The target was a DUF1330 domain-containing protein from Rhodobacterales: MPNETTPKGYWVAHVDVNDMERYQAYIKAARPVLEEYEAKFLIRGGEREVREGAFKARTVVLEFKDFETAKACYDSVAYQNAKAFRDLVSTGDMHIIEGYGG

The starting binder was a nanobody, numbered sequentially along its chain: QVQLVESGGGLVQPGGSLRLSCAASGFDGDNDMENWVRQPPGKGLEWVSGIDGNNTLTVYADSVEGRFTIIRDNDKKMVYLQMTSLKTEDTAVYYCAKDYIEEGGDEPEVHRHEGQGTQVTVSS

The predicted pose of the binder on its target:
Amino acid sequence: MPNETTPKGYWVAHVDVNDMERYQAYIKAARPVLEEYEAKFLIRGGEREVREGAFKARTVVLEFKDFETAKACYDSVAYQNAKAFRDLVSTGDMHIIEGYGG
Amino acid sequence: QVQLVESGGGLVQPGGSLRLSCAASGFDGDNDMENWVRQPPGKGLEWVSGIDGNNTLTVYADSVEGRFTIIRDNDKKMVYLQMTSLKTEDTAVYYCAKDYIEEGGDEPEVHRHEGQGTQVTVSS
Repeated sequence: MPNETTPKGYWVAHVDVNDMERYQAYIKAARPVLEEYEAKFLIRGGEREVREGAFKARTVVLEFKDFETAKACYDSVAYQNAKAFRDLVSTGDMHIIEGYGG
Repeated sequence: QVQLVESGGGLVQPGGSLRLSCAASGFDGDNDMENWVRQPPGKGLEWVSGIDGNNTLTVYADSVEGRFTIIRDNDKKMVYLQMTSLKTEDTAVYYCAKDYIEEGGDEPEVHRHEGQGTQVTVSS
């Protein structure tokens, strides 16, 4: 590694939202948790064009200070409480990934 | 067999207060996620407030935060929306909604119930 910076951590999700009005409950509940963990939205449901493969409709990418912080946010009681609102009104695939350091 | 009935709406002046009630029957009594949504005249549905199944998390739309309070009373099978400092922009039909997950098939199935709504009119 040419420098001493820790690689960032990321949430990468593809989500189909079944009820956008009720999905707002999740967004509102999650906001203070994401702020506490200093998450930064890099992609938030932006326009996209699928070239290969199949993906649920909405892509979300969040950046965290490092991989451990990204995992800690997801595993936190506060986030899991917020996620309960999401689970009833959306389906998705999500993983937590360490960024490329180089 | 599952029913939600909203009540408590009415005509009120700006700055006034109302308490909406949502009576639930036919549910098994577990704490499901419950929400209030509203439909202003000539507009689509707008989410207002939600409460999780454990009564540990309440959330509010920015437009009502600080003015509205969602309250669940499990003993009475009631959910309330206490509204204060009402504005003309709060005029709408208000619906309570209860969401729950039914498991047991190949894929969990989300069920949602709404009542018939109760009219809130905020006008001088």

All structures and outcomes described here were predicted computationally, and none was tested in the laboratory.

The first step, D99T, reduced predicted binding. The binder's Asp99 had formed a salt bridge with target Arg22 and rested against target Leu88. Threonine has no charge to offer the arginine, which may be why the variant could not be placed reliably on the target. The starting sequence remained the working design.

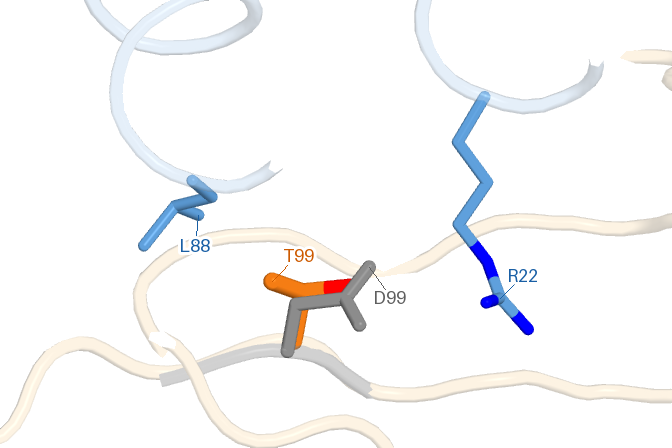
D99T laid onto the earlier design's pose, with the old side chain in gray, the new one in orange, and target Arg22 and Leu88 in blue. Here and below, any dashes link polar atoms that lie close in one sampled model; the description keeps to bonds found in a majority of the models.

N55S+P108K was superior by the score and became the working design. Neither position touched the target consistently before or after. Elsewhere in the binder, Trp47 gained a backbone hydrogen bond to target Glu21, while Asp52 lost its contact with target Phe85. These indirect changes did not clearly explain the gain, and neither swap could be credited alone.

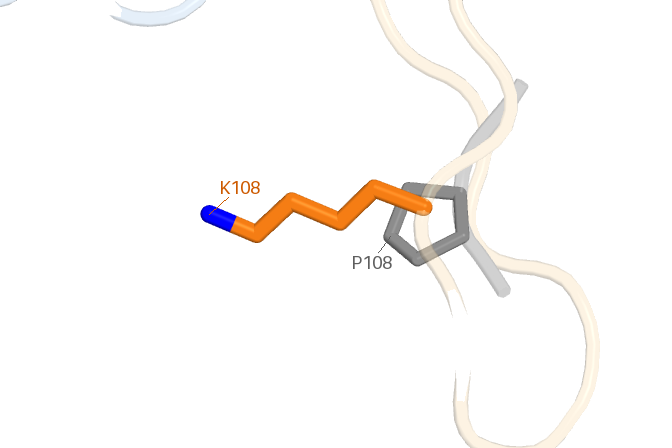
The P108K swap, with no target residue near enough to be drawn.

With R112T, the nanobody was predicted to bind more weakly, and the swap was dropped. Binder Arg112 had sat near the like charge of target Arg22, so removing it might have relieved repulsion, yet the binding mode became uncertain. In the starting model it had also paired with target Asp19, suggesting that a long, positive side chain suited this area of mixed charge.

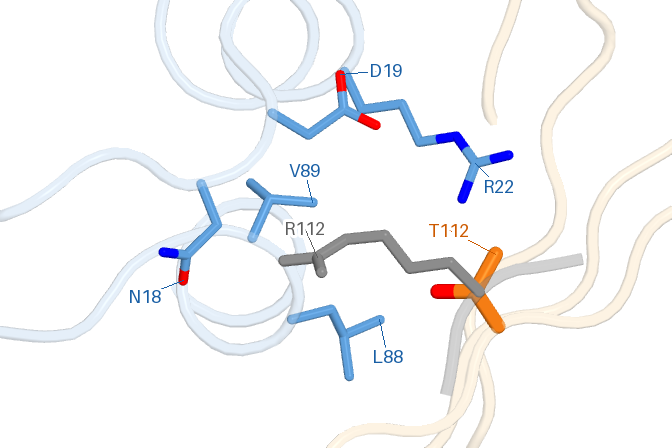
R112T beside target Asn18, Asp19, Arg22, Leu88 and Val89.

D99S+I101L was far inferior to the working design by the score. Binder Asp99 had contacted target Arg22 and Leu88, and binder Ile101 had lain against target Asp87 and Leu88. No dependable complex emerged for the variant. Loss of the salt bridge to Arg22 was a likely cause, although the different branching of leucine may have contributed.

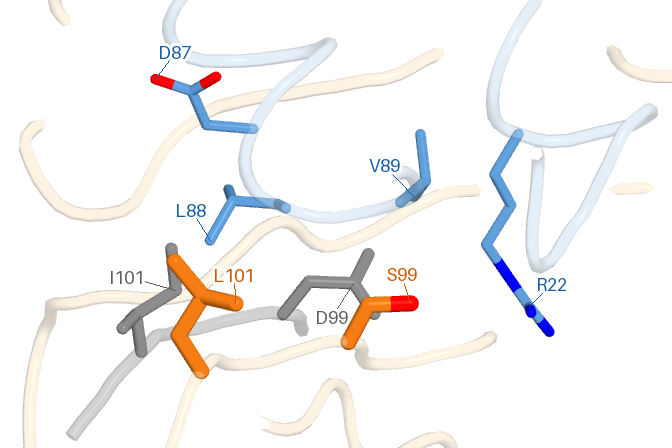
D99S+I101L with target Arg22, Asp87, Leu88 and Val89.

Predicted binding was also greatly reduced by D99F, which left the binder without a well-defined position. Phenylalanine could in principle have covered target Leu88, but it removed the charge that paired with target Arg22 and demanded more room. Hydrophobic bulk was apparently no substitute for the small acid.

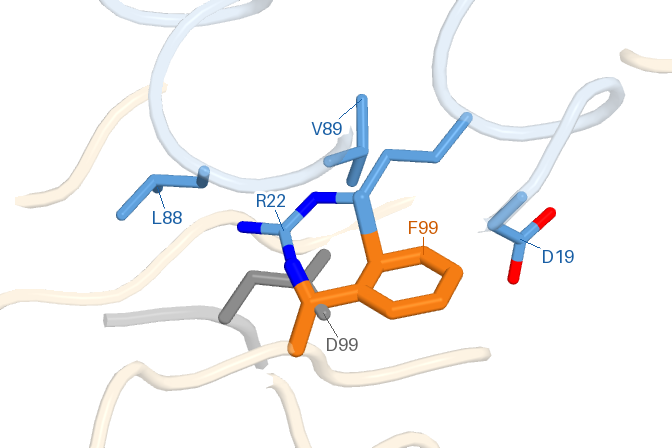
D99F among target Asp19, Arg22, Leu88 and Val89.

The next step, R112P, was predicted to bind much more weakly. As with threonine, removing the binder's arginine from beside target Arg22 gave no credible arrangement of the two proteins. Proline also restricts the backbone and lacks an amide hydrogen, so it may have distorted the end of the nanobody's long CDR3 loop. Arg112 was retained.

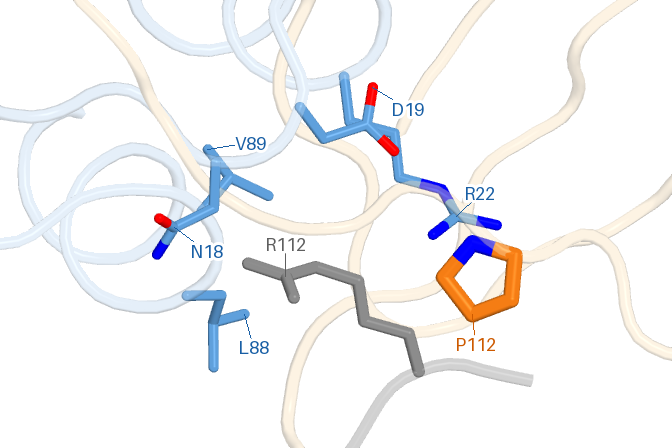
R112P laid onto the earlier design's pose, near target Asp19, Arg22 and Leu88.

N35D+V110K left predicted binding essentially unchanged and was not carried forward. Both original residues had only grazed the target. The binder's new Asp35 formed a salt bridge with target Arg22, while its Lys110 hydrogen-bonded to target Asn18 and the backbone of Asp87 and Ser90, and lay against Leu88. Binder Asp52 regained target Phe85, but binder Met33 lost target Ala84, and the hydrogen bond from binder Trp47 to target Glu21 disappeared. These losses, or the cost of stripping water from two new charges, may have offset the added bonds.

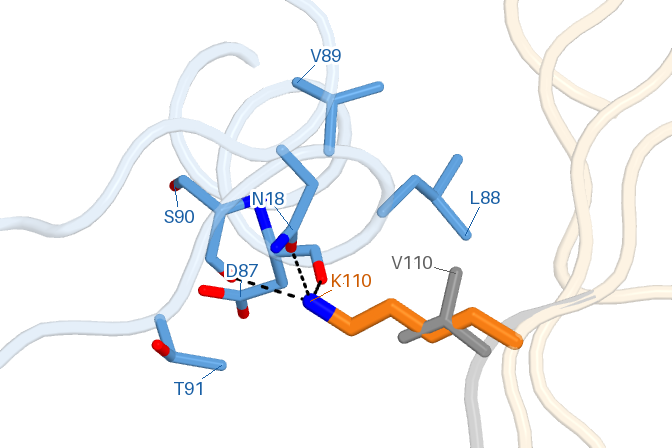
V110K with target Asn18, Asp87, Leu88 and Ser90.

L57M+V59I was much inferior by the score. Binder Leu57 had touched target Ala29, Asn81 and Phe85, and binder Val59 had fitted against target Ala25, Lys28, Ala29 and Phe85. The variant's placement was too uncertain to interpret. Isoleucine may have crowded a snug site, or flexible methionine may have fitted less well than leucine, but the pair did not separate these possibilities.

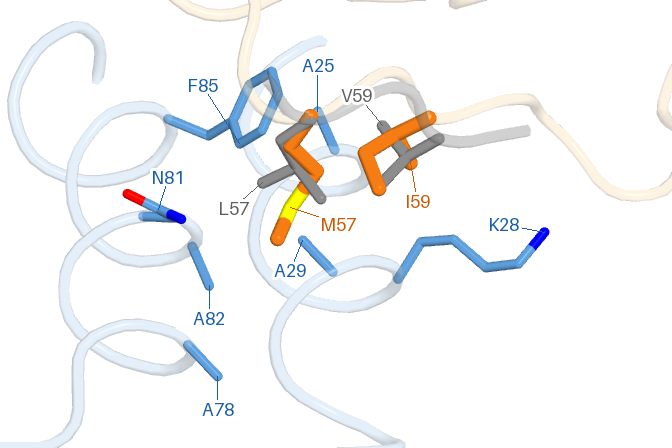
L57M+V59I facing target Ala25, Lys28, Ala29, Asn81 and Phe85.

V59S+V110P sharply reduced predicted binding, and the working design again stood. Binder Val59 had occupied a largely nonpolar patch, whereas binder Val110 had only brushed target Leu88. A small polar serine would plausibly fill that patch poorly, but proline could also have bent the loop, and there was no trustworthy model of the complex to distinguish the two.

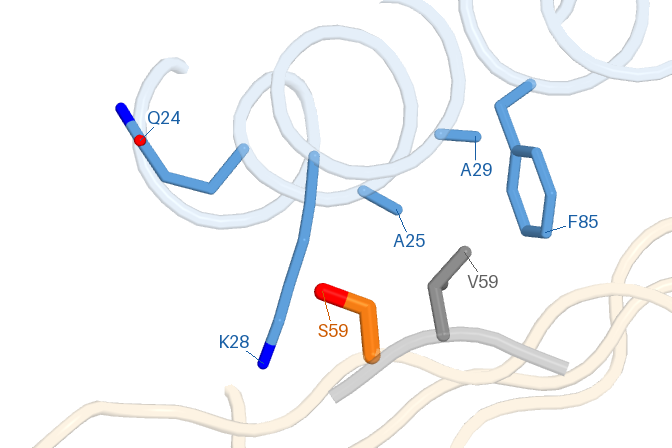
V59S opposite target Gln24, Ala25, Lys28, Ala29 and Phe85.

The M33I variant was predicted to bind more tightly and became the working design. Binder Met33 had contacted target Ala84, Phe85 and Leu88, and Ile33 kept the latter two. Binder Arg112 also ceased to lie close to the like charge of target Arg22. The gain may have come from that relief, or from a more rigid hydrophobic side chain that gave up less freedom on binding.

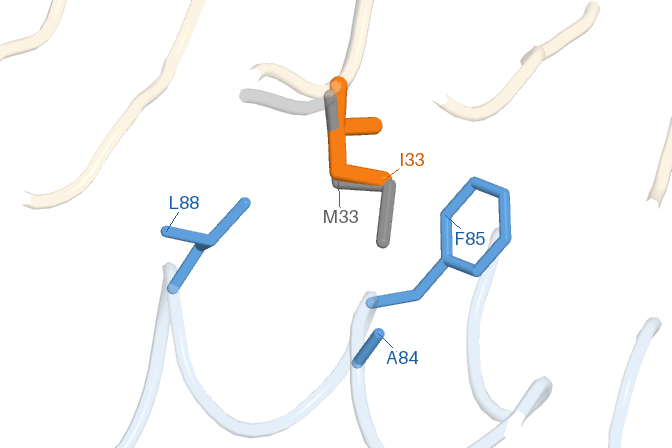
M33I next to target Ala84, Phe85 and Leu88.

Y100T+R112Y was far inferior by the score. Binder Tyr100 had lightly touched target Leu88, while Thr100 made no lasting contact. Binder Arg112, which in this working design hydrogen-bonded to the backbone of target Leu88, gave way to a tyrosine lying against target Arg22. The salt bridge from binder Glu114 to that arginine was lost, as was the packing of binder Trp47 against target Glu21. The new aromatic contact apparently did not repay these losses, and both swaps were discarded.

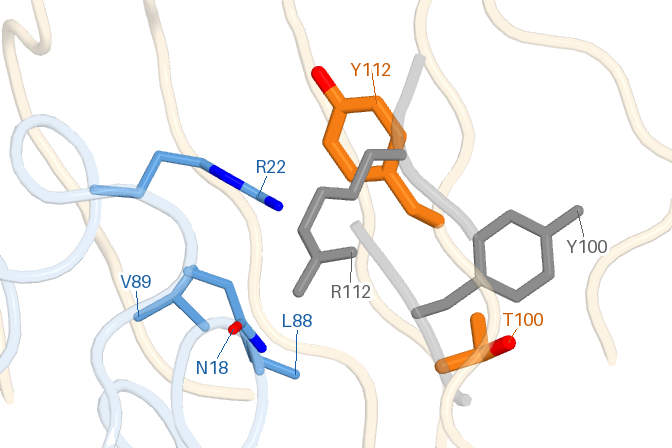
Y100T+R112Y with target Asn18, Arg22, Leu88 and Val89.

For I33M+D99Y, predicted binding was greatly reduced, and no clear binding mode remained. The pair undid the favorable isoleucine against target Phe85 and Leu88 and removed the binder's Asp99 salt bridge to target Arg22. Both swaps probably contributed, and the result agreed with the earlier replacements of that aspartate.

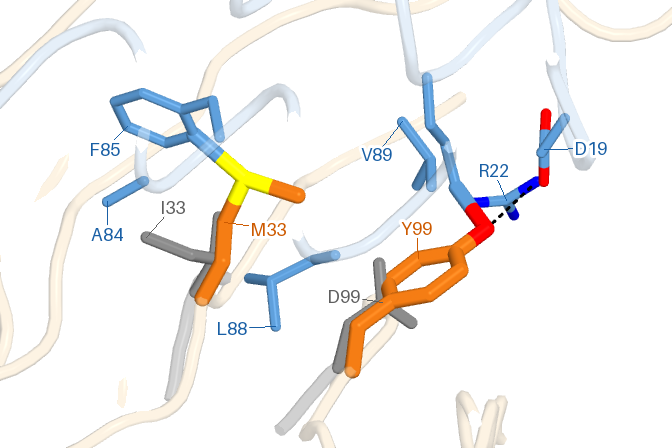
I33M+D99Y near target Asp19, Arg22, Ala84, Phe85 and Leu88.

E103Y was about level with the working design by the score and was not kept. Neither glutamate nor tyrosine engaged the target steadily from this loop position, which probably explains why so large a change in chemistry mattered so little.

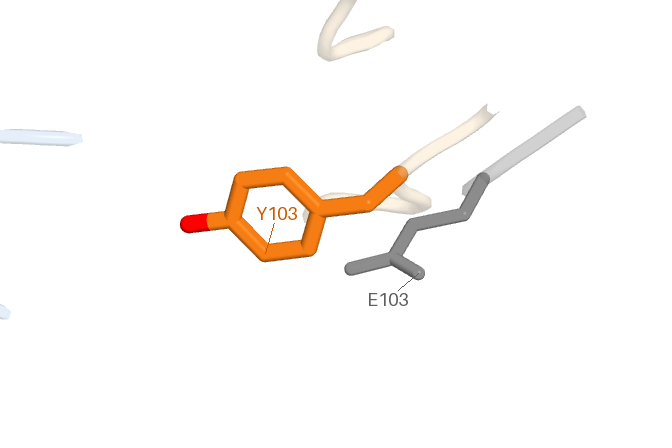
The E103Y swap, with no target residue within drawing distance.

Y100T on its own was predicted to bind more weakly. The light contact with target Leu88 vanished, although binder Val110 now packed against that residue. Binder Arg112 lost its hydrogen bond to the Leu88 backbone and approached the positive charge of target Arg22, and binder Trp47 lost its backbone hydrogen bond to target Glu21. Tyr100, which was retained, may therefore have acted mainly by holding the loop in shape. The loss was smaller than with Y100T+R112Y, implying that R112Y had added a penalty there.

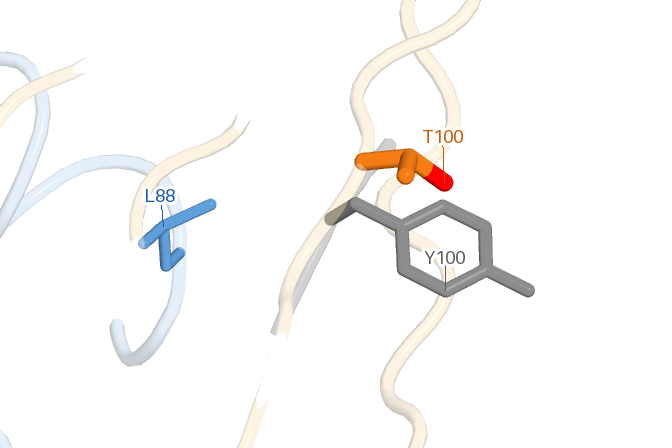
Y100T alongside target Leu88.

D52L improved predicted binding and entered the working design. Binder Asp52 had rested against target Phe85, and Leu52 kept that contact while also reaching target Asn81. A hydrocarbon side chain probably suited the aromatic ring better than a carboxylate did. Elsewhere, binder Val110 met target Leu88, and binder Arg112 formed a salt bridge with target Asp19 while coming close to Arg22. Binder Trp47 no longer packed against target Glu21.

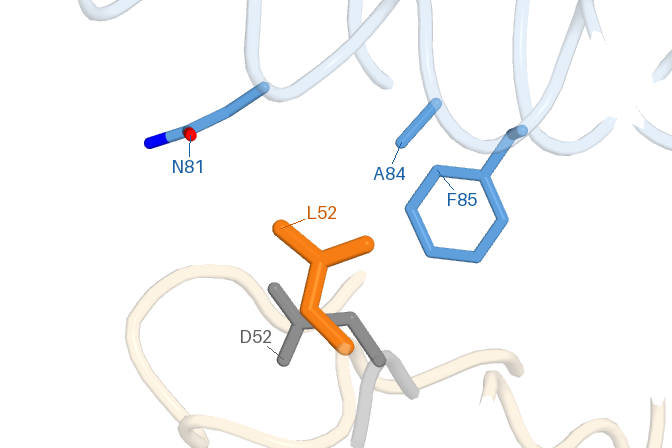
D52L beside target Asn81, Ala84 and Phe85.

After E34M+D106G, predicted binding was about the same, so the working design was unaltered. Neither binder position had a persistent target partner before or after, consistent with these two acids contributing little to the interface.

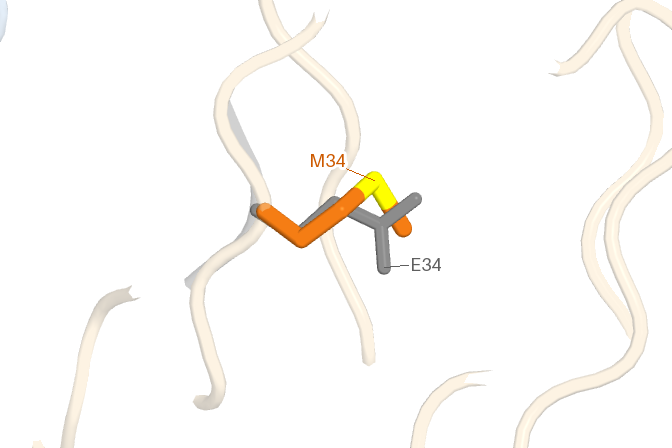
The E34M swap, with no target residue close enough to show.

L57I was inferior by the score and was set aside. Binder Leu57 had contacted target Asn81 and Phe85, but Ile57 reached only Asn81. Binder Asp62 also lost its salt bridge with target Arg31, although binder Trp47 recovered its packing against target Glu21. Because the two side chains are isomers, shape was the likely issue, with branching nearer the backbone costing the contact with Phe85.

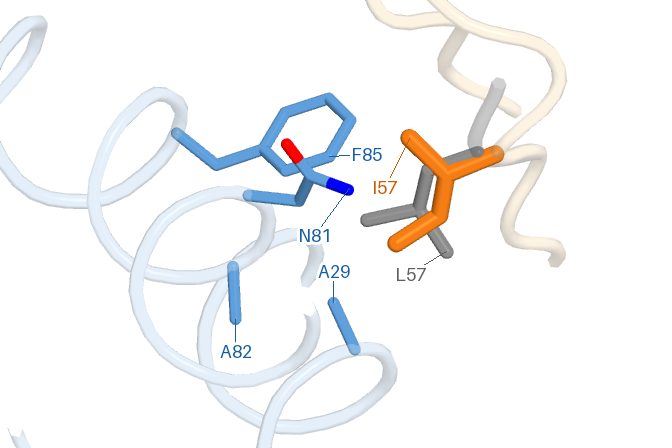
L57I with target Ala29, Asn81, Ala82 and Phe85.

T56Y+L57Y was predicted to bind more tightly, and both swaps were kept. Binder Tyr57 preserved leucine's contacts with target Asn81 and Phe85 and extended to Ala29. Binder Thr56 had skimmed target Asn81, whereas Tyr56 had no regular partner. The binder's Trp47, Leu52 and Asp62 gained packing against target Glu21, Ala84 and Lys28, respectively, while its Val59 lost target Ala25. The contacts suggested that the broad ring at position 57 helped span the helical surface, but neither swap was tested alone.

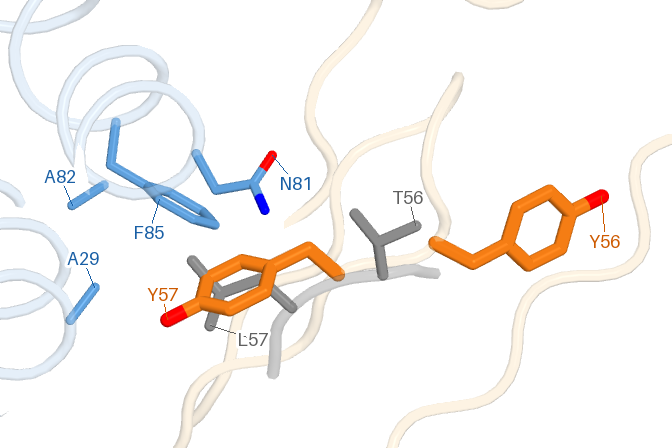
T56Y+L57Y with target Ala29, Asn81, Ala82 and Phe85.

The best design overall carried M33I+D52L+N55S+T56Y+L57Y+P108K, had a confidently modelled interface, and was far superior to the start by the score: QVQLVESGGGLVQPGGSLRLSCAASGFDGDNDIENWVRQPPGKGLEWVSGILGNSYYTVYADSVEGRFTIIRDNDKKMVYLQMTSLKTEDTAVYYCAKDYIEEGGDEKEVHRHEGQGTQVTVSS

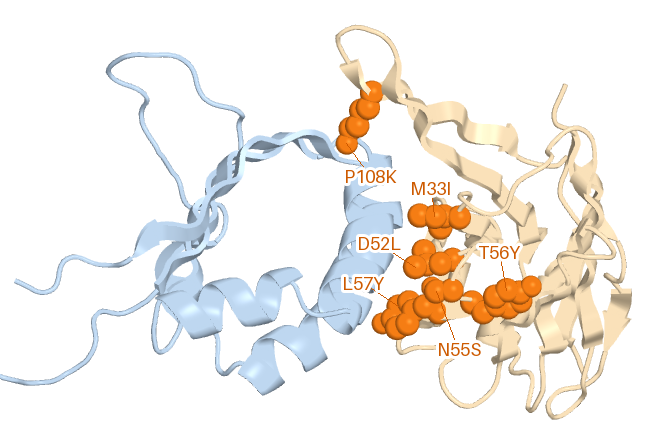
The whole final complex, with the target in pale blue, the binder in pale orange, and side chains that differ from the start as orange spheres.

Taken together, the predictions favored a hydrophobic center over target Phe85 and Leu88 and the neighboring helical surface. On the binder, this meant isoleucine at 33, leucine in place of an acid at 52, and a side chain at 57 that reached Phe85, with tyrosine faring best in the company of Tyr56. Val59 and Ile101 completed the patch, although each was varied only within a pair of swaps, and Tyr100 appeared to support the loop.

Around that center, the predictions favored complementary charges. Binder Asp99 and Glu114 paired with target Arg22, and binder Arg112 with target Asp19. Binder Asp62 and Glu65 met target Lys28, with Asp62 also reaching Arg31. Binder Trp47 lay along the target helix from Glu21 to Lys28, and binder Tyr60 made a backbone hydrogen bond to that lysine. Of these binder residues, only Asp99 and Arg112 were varied. Binder Lys108, initially without a partner, hydrogen-bonded to the backbone of target Asp87 and Ser90 in the final model.

The predictions disfavored uncharged replacements for binder Asp99 or Arg112, threonine at 100, isoleucine at 57, and both pairs that altered Val59. Extra polar bonds from positions 35 and 110 brought no net benefit. The favored binder fitted nonpolar side chains closely around target Phe85 and Leu88 while keeping the surrounding salt bridges intact.